# Swapping side chains on a minibinder for a YdhG-like protein

The starting design was a 91-residue helical minibinder, set against a YdhG-like domain-containing protein from Chloroflexota.

Target: MPLHQDSPTVLSVIDGMTKKRRALVMRLREIVLSLGGVEERTLYDHFCREWTPAFYTRGTQLCHVHDFGADLRATMFVGMKTLEPFIMASDGLSLENHRMVAETPAPRNTKELRMPITSMKDVDEFVALVRVKWEFVHRAGV

Starting binder: MRRRLRPPTQDQFDEYVDIFLFYYDRFREERGRKPSPEELEDLVRSVFEDVEAAGLELDPEEFADRVAKAARQEYSPAAAEEFVDAIRRVA

Here is the predicted structure of the unmutated complex.
Amino acid sequence: MPLHQDSPTVLSVIDGMTKKRRALVMRLREIVLSLGGVEERTLYDHFCREWTPAFYTRGTQLCHVHDFGADLRATMFVGMKTLEPFIMASDGLSLENHRMVAETPAPRNTKELRMPITSMKDVDEFVALVRVKWEFVHRAGV
Amino acid sequence: MRRRLRPPTQDQFDEYVDIFLFYYDRFREERGRKPSPEELEDLVRSVFEDVEAAGLELDPEEFADRVAKAARQEYSPAAAEEFVDAIRRVA
Repeated sequence: MPLHQDSPTVLSVIDGMTKKRRALVMRLREIVLSLGGVEERTLYDHFCREWTPAFYTRGTQLCHVHDFGADLRATMFVGMKTLEPFIMASDGLSLENHRMVAETPAPRNTKELRMPITSMKDVDEFVALVRVKWEFVHRAGV
Repeated sequence: MRRRLRPPTQDQFDEYVDIFLFYYDRFREERGRKPSPEELEDLVRSVFEDVEAAGLELDPEEFADRVAKAARQEYSPAAAEEFVDAIRRVA
């Protein structure tokens, strides 16, 4: 199914959120788009039956955001053999971010980081991880 | 309109296999049951839509073979058959 034929825009999905969540997701979007070379899409989550904002660079998903009603979450996939060592070597992340990445279980070779977003501090912590993933993708010719 | 899609790297391909299995695990945890055949097709569509959004093209048979191998190890031979069937119906 072609994604852009009948999909809403990211902005229209954000407009449908509560006022507080709109502000949080707009800030996240602004920072992520400012990295450069980032494309935004909406993906249909067939489990939740809702459109979700998602951000890509050079063929790699940086992150996506779900408004589950009960809470707002931002998600990033982290390959254990590739991105995780790069994250753990980064000087630009808080100790909390380093701990969260290290402690996230990986049943296989990929970690699914799912962070609740309830404040601008949460946005700042999450986009710091996104920035490191962006740097990884743009540093290596992968 | 035609799109120019590229094959994924091996690391990208491996990651999408893991992502599908995350979707399957999450479904079972949140719903307390395995997905129906139609629901399983929906999870496959979520992966394929993400792959297309990334500008990539997965080989459905290679993807099916790989998730079936994982399913035999982590779940059951029956789950492996269900995964293959769902992927082929969506592809």

The binder's first helix lay across target F77 and the stretch from P107 to E112, with its far end at target F47. Its second helix ran past target H46, L43, Y56 and G59, and its third reached target R108. All structures and effects on binding here came from prediction, and none was measured.

Each trial applied one or more swaps to the best design so far, called the parent. Swaps always refer to binder residues.

## Trial 1: A53L

With A53L, predicted affinity increased over the starting design. The alanine, on helix 2, had touched only target Y56. Leucine kept that contact and also reached target R41 and L43. The longer nonpolar side chain probably covered more of the surface formed by the tyrosine ring, the leucine and the arginine's carbon stem. This variant became the parent.

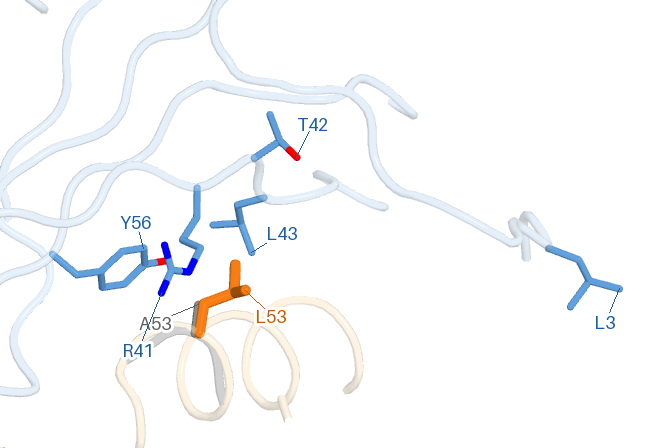
A53L near target R41, L43 and Y56, with the old side chain in gray, the new one in orange and target residues in blue. Only one of the repeated predictions is pictured each time, with dashes for its possible hydrogen bonds; only those that persist from model to model count as bonds in the text.

## Trial 2: D42N, L43M, A54I and Y75Q

This variant was predicted to be a much weaker binder than the parent. On helix 2, N42 still rested against target H46, M43 remained marginal, and I54 met target Y56 and G59 as alanine had. On helix 3, Q75 lost the tyrosine's faint contact with target R108. Binder E49 also lost its hydrogen bond to target H46. Isoleucine may have been too bulky at 54, but no single swap could be blamed.

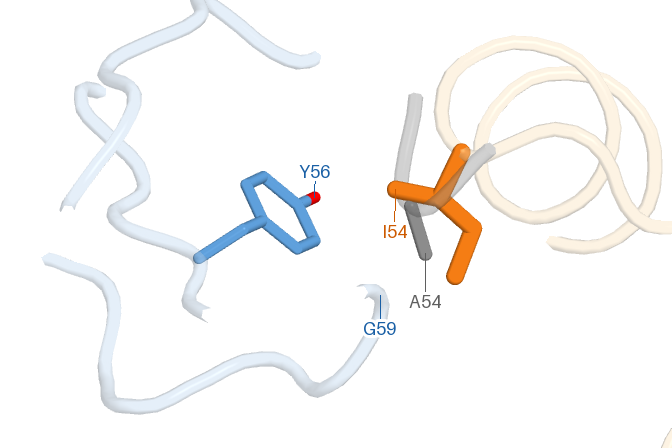
A54I beside target Y56 and G59.

## Trial 3: R31H and L53D

Applied to the parent, R31H and L53D strongly disfavored binding in the model. H31, on helix 1, only grazed target F47, which the arginine had leaned on. D53 formed a salt bridge with target R41 but gave up L43 and Y56, and binder R45 and E49 let go of target H46. The new charge pair apparently could not make up for these losses.

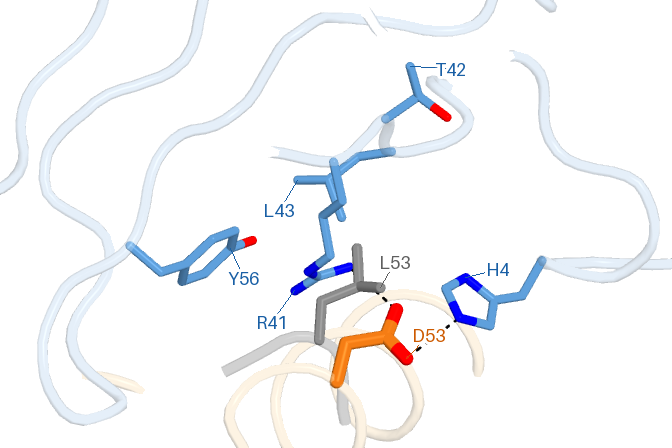
L53D with target R41, L43 and Y56.

## Trial 4: L21W, F22L, F27W and L53V

Computed affinity was roughly maintained after these four swaps. On helix 1, the tryptophans took over existing contacts, W21 with target R108 and W27 with target F47. L22 kept target F77 and P107 and added R108, but lost T110, K111 and E112. V53 held all three of the leucine's partners and added target L3. Every position stayed hydrophobic, which may explain the tolerance, though gains and losses could also have cancelled. The parent was kept.

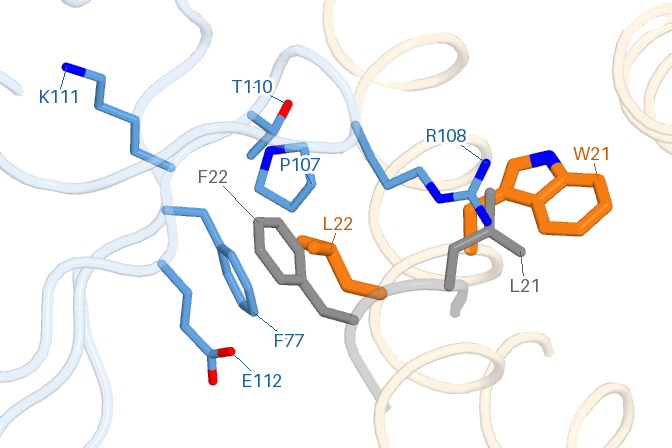
F22L and L21W near target F77, P107 and R108.

## Trial 5: I19A and E30M

The variant with I19A and E30M behaved as a badly compromised binder in the prediction. On helix 1, A19 still touched target F77 and M30 still touched target F47, but the whole binder shifted. Binder F27 and R31 left F47, and binder Q12 lost its hydrogen bond to the backbone of target G59. Shrinking the side chain against F77 may have unseated the helix, although the methionine could have contributed.

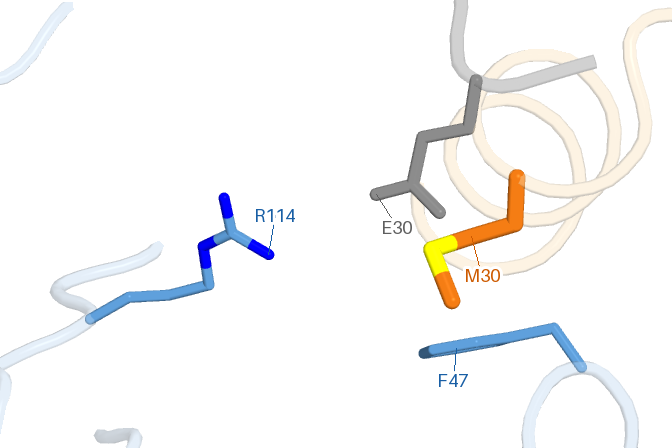
E30M near target F47 and R114.

## Trial 6: A54E

On its own, A54E was predicted to disfavor binding heavily. Glutamate kept the alanine's contacts with target Y56 and G59 and added T60. Elsewhere, hydrogen bonds from binder Q12 to target G59 and from binder E49 to target H46 disappeared. Position 54 seems to be a close fit, where a long, charged side chain disturbs the surrounding interface.

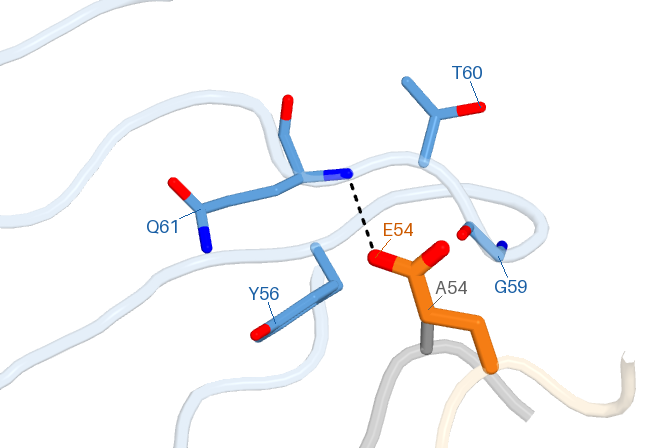
A54E among target Y56, G59, T60 and Q61.

## Trial 7: L21D

Modelled affinity fell sharply with L21D. The leucine had lain against target R108, and aspartate added a salt bridge to that contact. However, binder D18 and E74 stopped packing against R108, and binder F22 lost target P107. With binder D18, D25 and E74 already nearby, another acid may have crowded the charges while removing nonpolar cover from the arginine's stem.

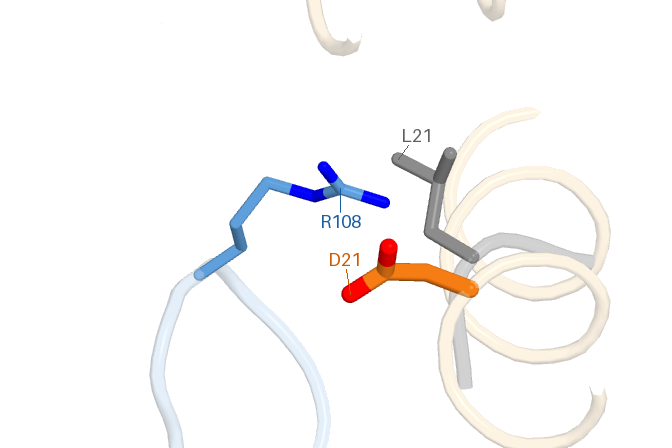
L21D next to target R108.

## Trial 8: D11S, E15Y, I19E and L21H

This variant was predicted to bind far worse than the parent. The model could not place it reliably, so there were no new contacts to interpret. In the parent, binder D11 and E15 had only brushed the target, while I19 sat against target F77 and L21 against target R108. Replacing those two hydrophobic residues with polar ones was a plausible cause, though it was not isolated.

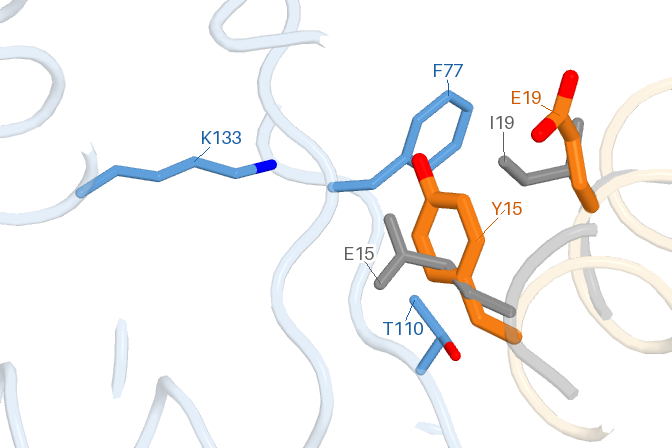
E15Y and I19E with target F77, T110 and K133.

## Trial 9: D42K and L53I

Together, D42K and L53I greatly weakened predicted binding. K42 stayed against target H46, but binder R45 and E49 lost contacts with that histidine. I53 kept only target R41, dropping L43 and Y56. Branching near the backbone was no full explanation, since valine had reached all three in trial 4. The reversed charge at 42, not far from target R49, may also have mattered.

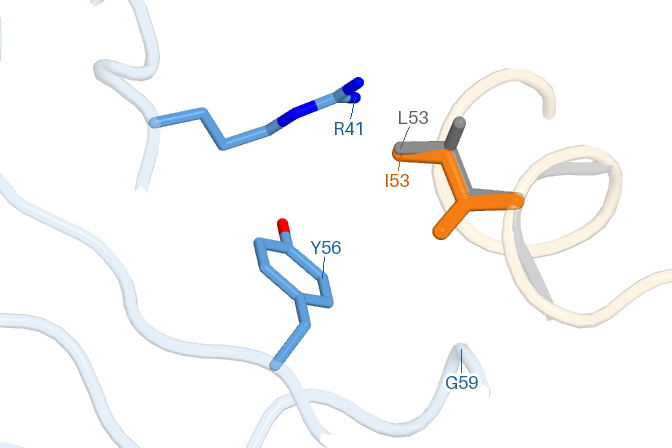
L53I near target R41, Y56 and G59, with the old binder laid onto the new pose.

## Trial 10: F22D, S46T, L56H and E74Q

Computed affinity decreased steeply with these swaps. D22 traded the phenylalanine's broad contact with target F77, P107 and T110 through E112 for a salt bridge to R108. Q74 reduced an existing salt bridge with R108 to a hydrogen bond. T46 kept its hydrogen bond to the backbone of target H46 and added D45, while H56, in a binder loop, bonded to the backbone of target G59. Lost packing at 22 was the likeliest cost, though the swaps were not separated.

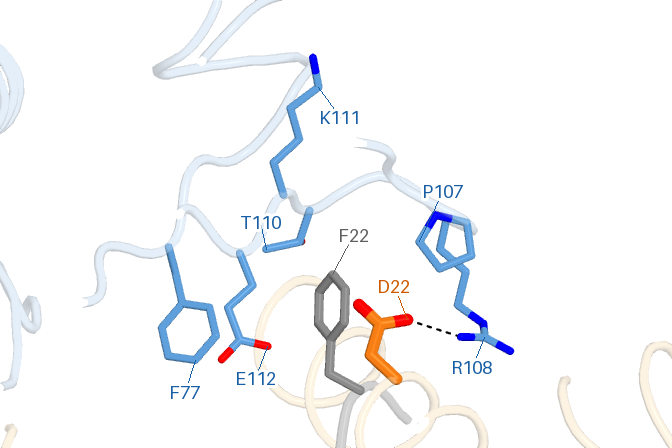
F22D with target F77, P107, R108, T110 and E112.

## Trial 11: E49G and A54P

The E49G and A54P variant came out as a much poorer binder in the model. Glycine removed the glutamate's packing and hydrogen bond with target H46. P54 still touched target Y56 and G59, but binder D50 lost its hydrogen bond to target Q61. Glycine and proline both tend to destabilize helices, so helix 2 itself may have suffered.

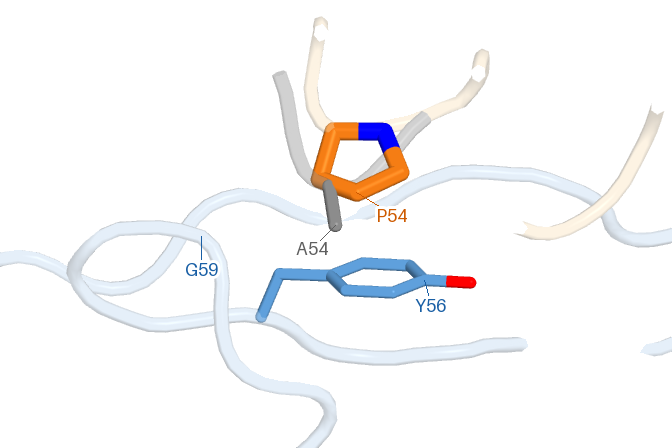
A54P beside target Y56 and G59.

## Trial 12: F22I and E62A

Applied to the parent, F22I and E62A favored binding in the prediction. I22 kept target F77, T110 and E112 while releasing P107 and K111. Binder Y23 now reached F77, and binder E30 exchanged target F47 for a salt bridge with R114. Position 62, on helix 3, had no consistent contact before or after. The smaller hydrophobic residue may have let helix 1 settle better, but an indirect effect of E62A remained possible. Both swaps were carried forward.

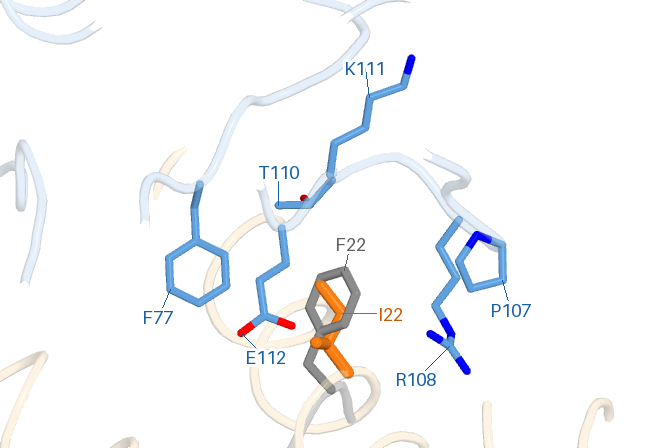
F22I with target F77, T110 and E112.

## Trial 13: D25E, E30A, S46N and E74D

Predicted affinity increased over the new parent with these four swaps. The serine at 46 had only skimmed the target, whereas N46 lay against target D45 and H46, hydrogen bonding to D45 and the H46 backbone. A30 gave up the salt bridge to target R114 and touched F47, as binder R31 did once more.

E25 lost its salt bridge to target R108, but D74 kept one and binder D18 gained one. The asparagine's amide looked well suited to its polar surroundings, although the credit belonged to the group. All four swaps entered the parent.

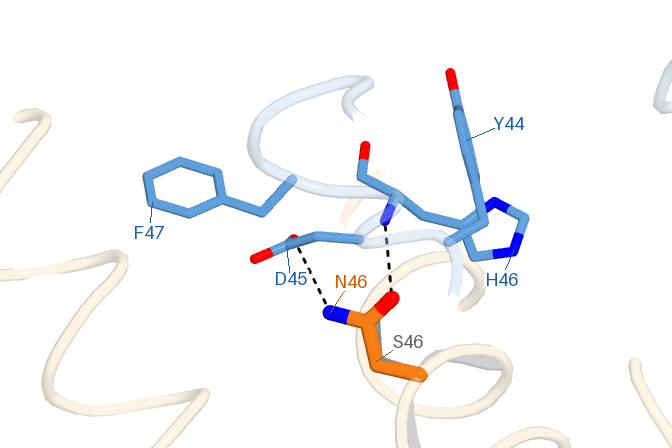
S46N with target Y44, D45, H46 and F47.

## Trial 14: I22S, R31H, D42E and N46E

This variant was modelled as a severely compromised binder, with no trustworthy placement on the target. In the parent, I22 had covered target F77 and its neighbors, R31 had met F47, D42 had paired with R49, and N46 had bonded to D45. Serine would remove hydrophobic bulk, and E46 would bring a negative charge near target D45. Either could have hurt, as could the other two swaps.

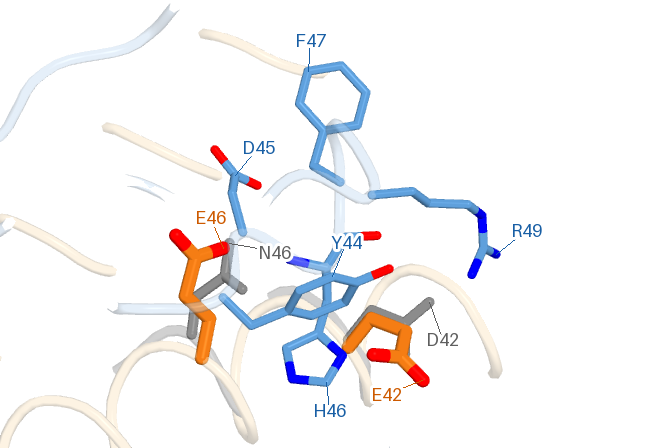
N46E and D42E near target D45, H46 and R49, with the variant laid onto the parent's pose.

## Trial 15: A70K

A70K was predicted to be about neutral for binding. The alanine, on helix 3, had rested against target R108, which lysine hardly touched. Binder D18 lost its salt bridge to that arginine, and binder Y75 replaced Q73 as a hydrogen bond partner. The flexible lysine may simply have avoided the like charge. The parent stayed unchanged.

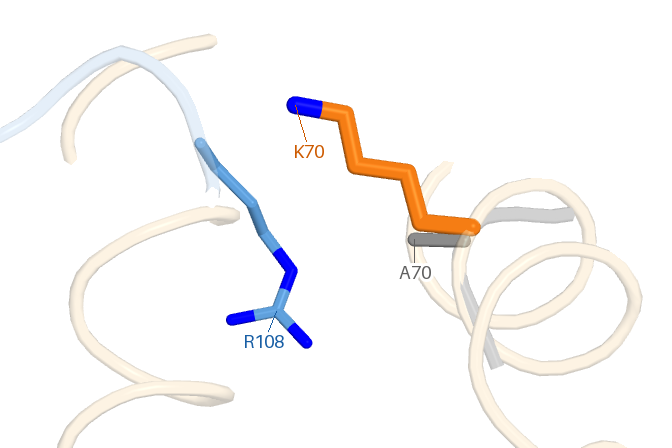
A70K next to target R108.

## Trial 16: I19Q

Expected affinity dropped far below the parent's with I19Q. Glutamine still touched target F77, but the binder shifted, with its D11 and E15 meeting target T82. Binder Q12 lost its bond to target G59, D18 its salt bridge to R108, and I22 its contact with P107. Alongside the earlier alanine and glutamate variants, this single swap suggested that position 19 needs hydrophobic bulk against F77.

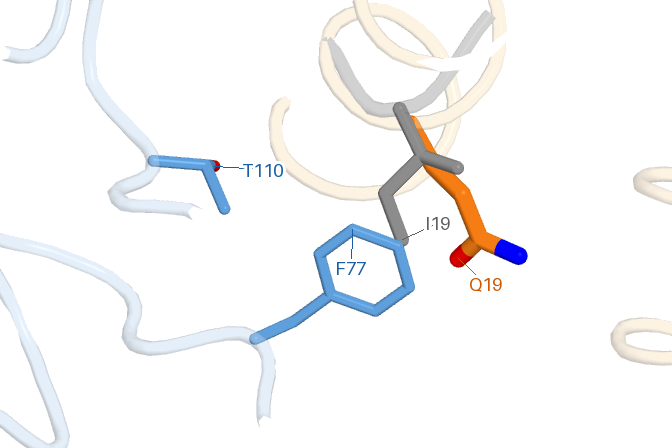
I19Q with target F77 and T110.

## The best design

The best design came from trial 13 and carried F22I, D25E, E30A, S46N, A53L, E62A and E74D. It was predicted to bind far better than the start, with a confidently modelled interface.

Final binder: MRRRLRPPTQDQFDEYVDIFLIYYERFREARGRKPSPEELEDLVRNVFEDVELAGLELDPEAFADRVAKAARQDYSPAAAEEFVDAIRRVA

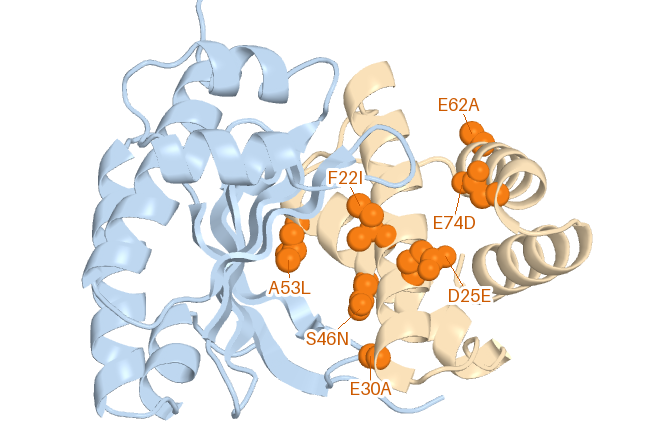
The final complex, with the target in pale blue, the binder in pale orange and the changed side chains as orange spheres.

## What this target wants from a binder

On helix 1, the predictions favor hydrophobic side chains against target F77: isoleucine at 19 and isoleucine at 22, where leucine and phenylalanine also served. Binder F27, A30 and R31 met target F47, and R26 paired with target E112. Target R108 was well served by acids at 18 and 74, while position 21 did best staying nonpolar.

On helix 2, they favor leucine at 53, spanning target R41, L43 and Y56, with a small alanine at 54. The neighboring polar surface suited hydrogen bonding side chains: N46 and E49 at target D45 and H46, and D50 at target Y56 and Q61. Binder D42 added a salt bridge to target R49.

The predictions argue against small or polar residues at 19 and 22, larger residues or proline at 54, and changes that pull binder E49 off target H46. Above all, they discourage trading hydrophobic packing for a charge pair. Aspartates at 21, 22 and 53 each formed a salt bridge, yet each belonged to a variant predicted to bind far worse.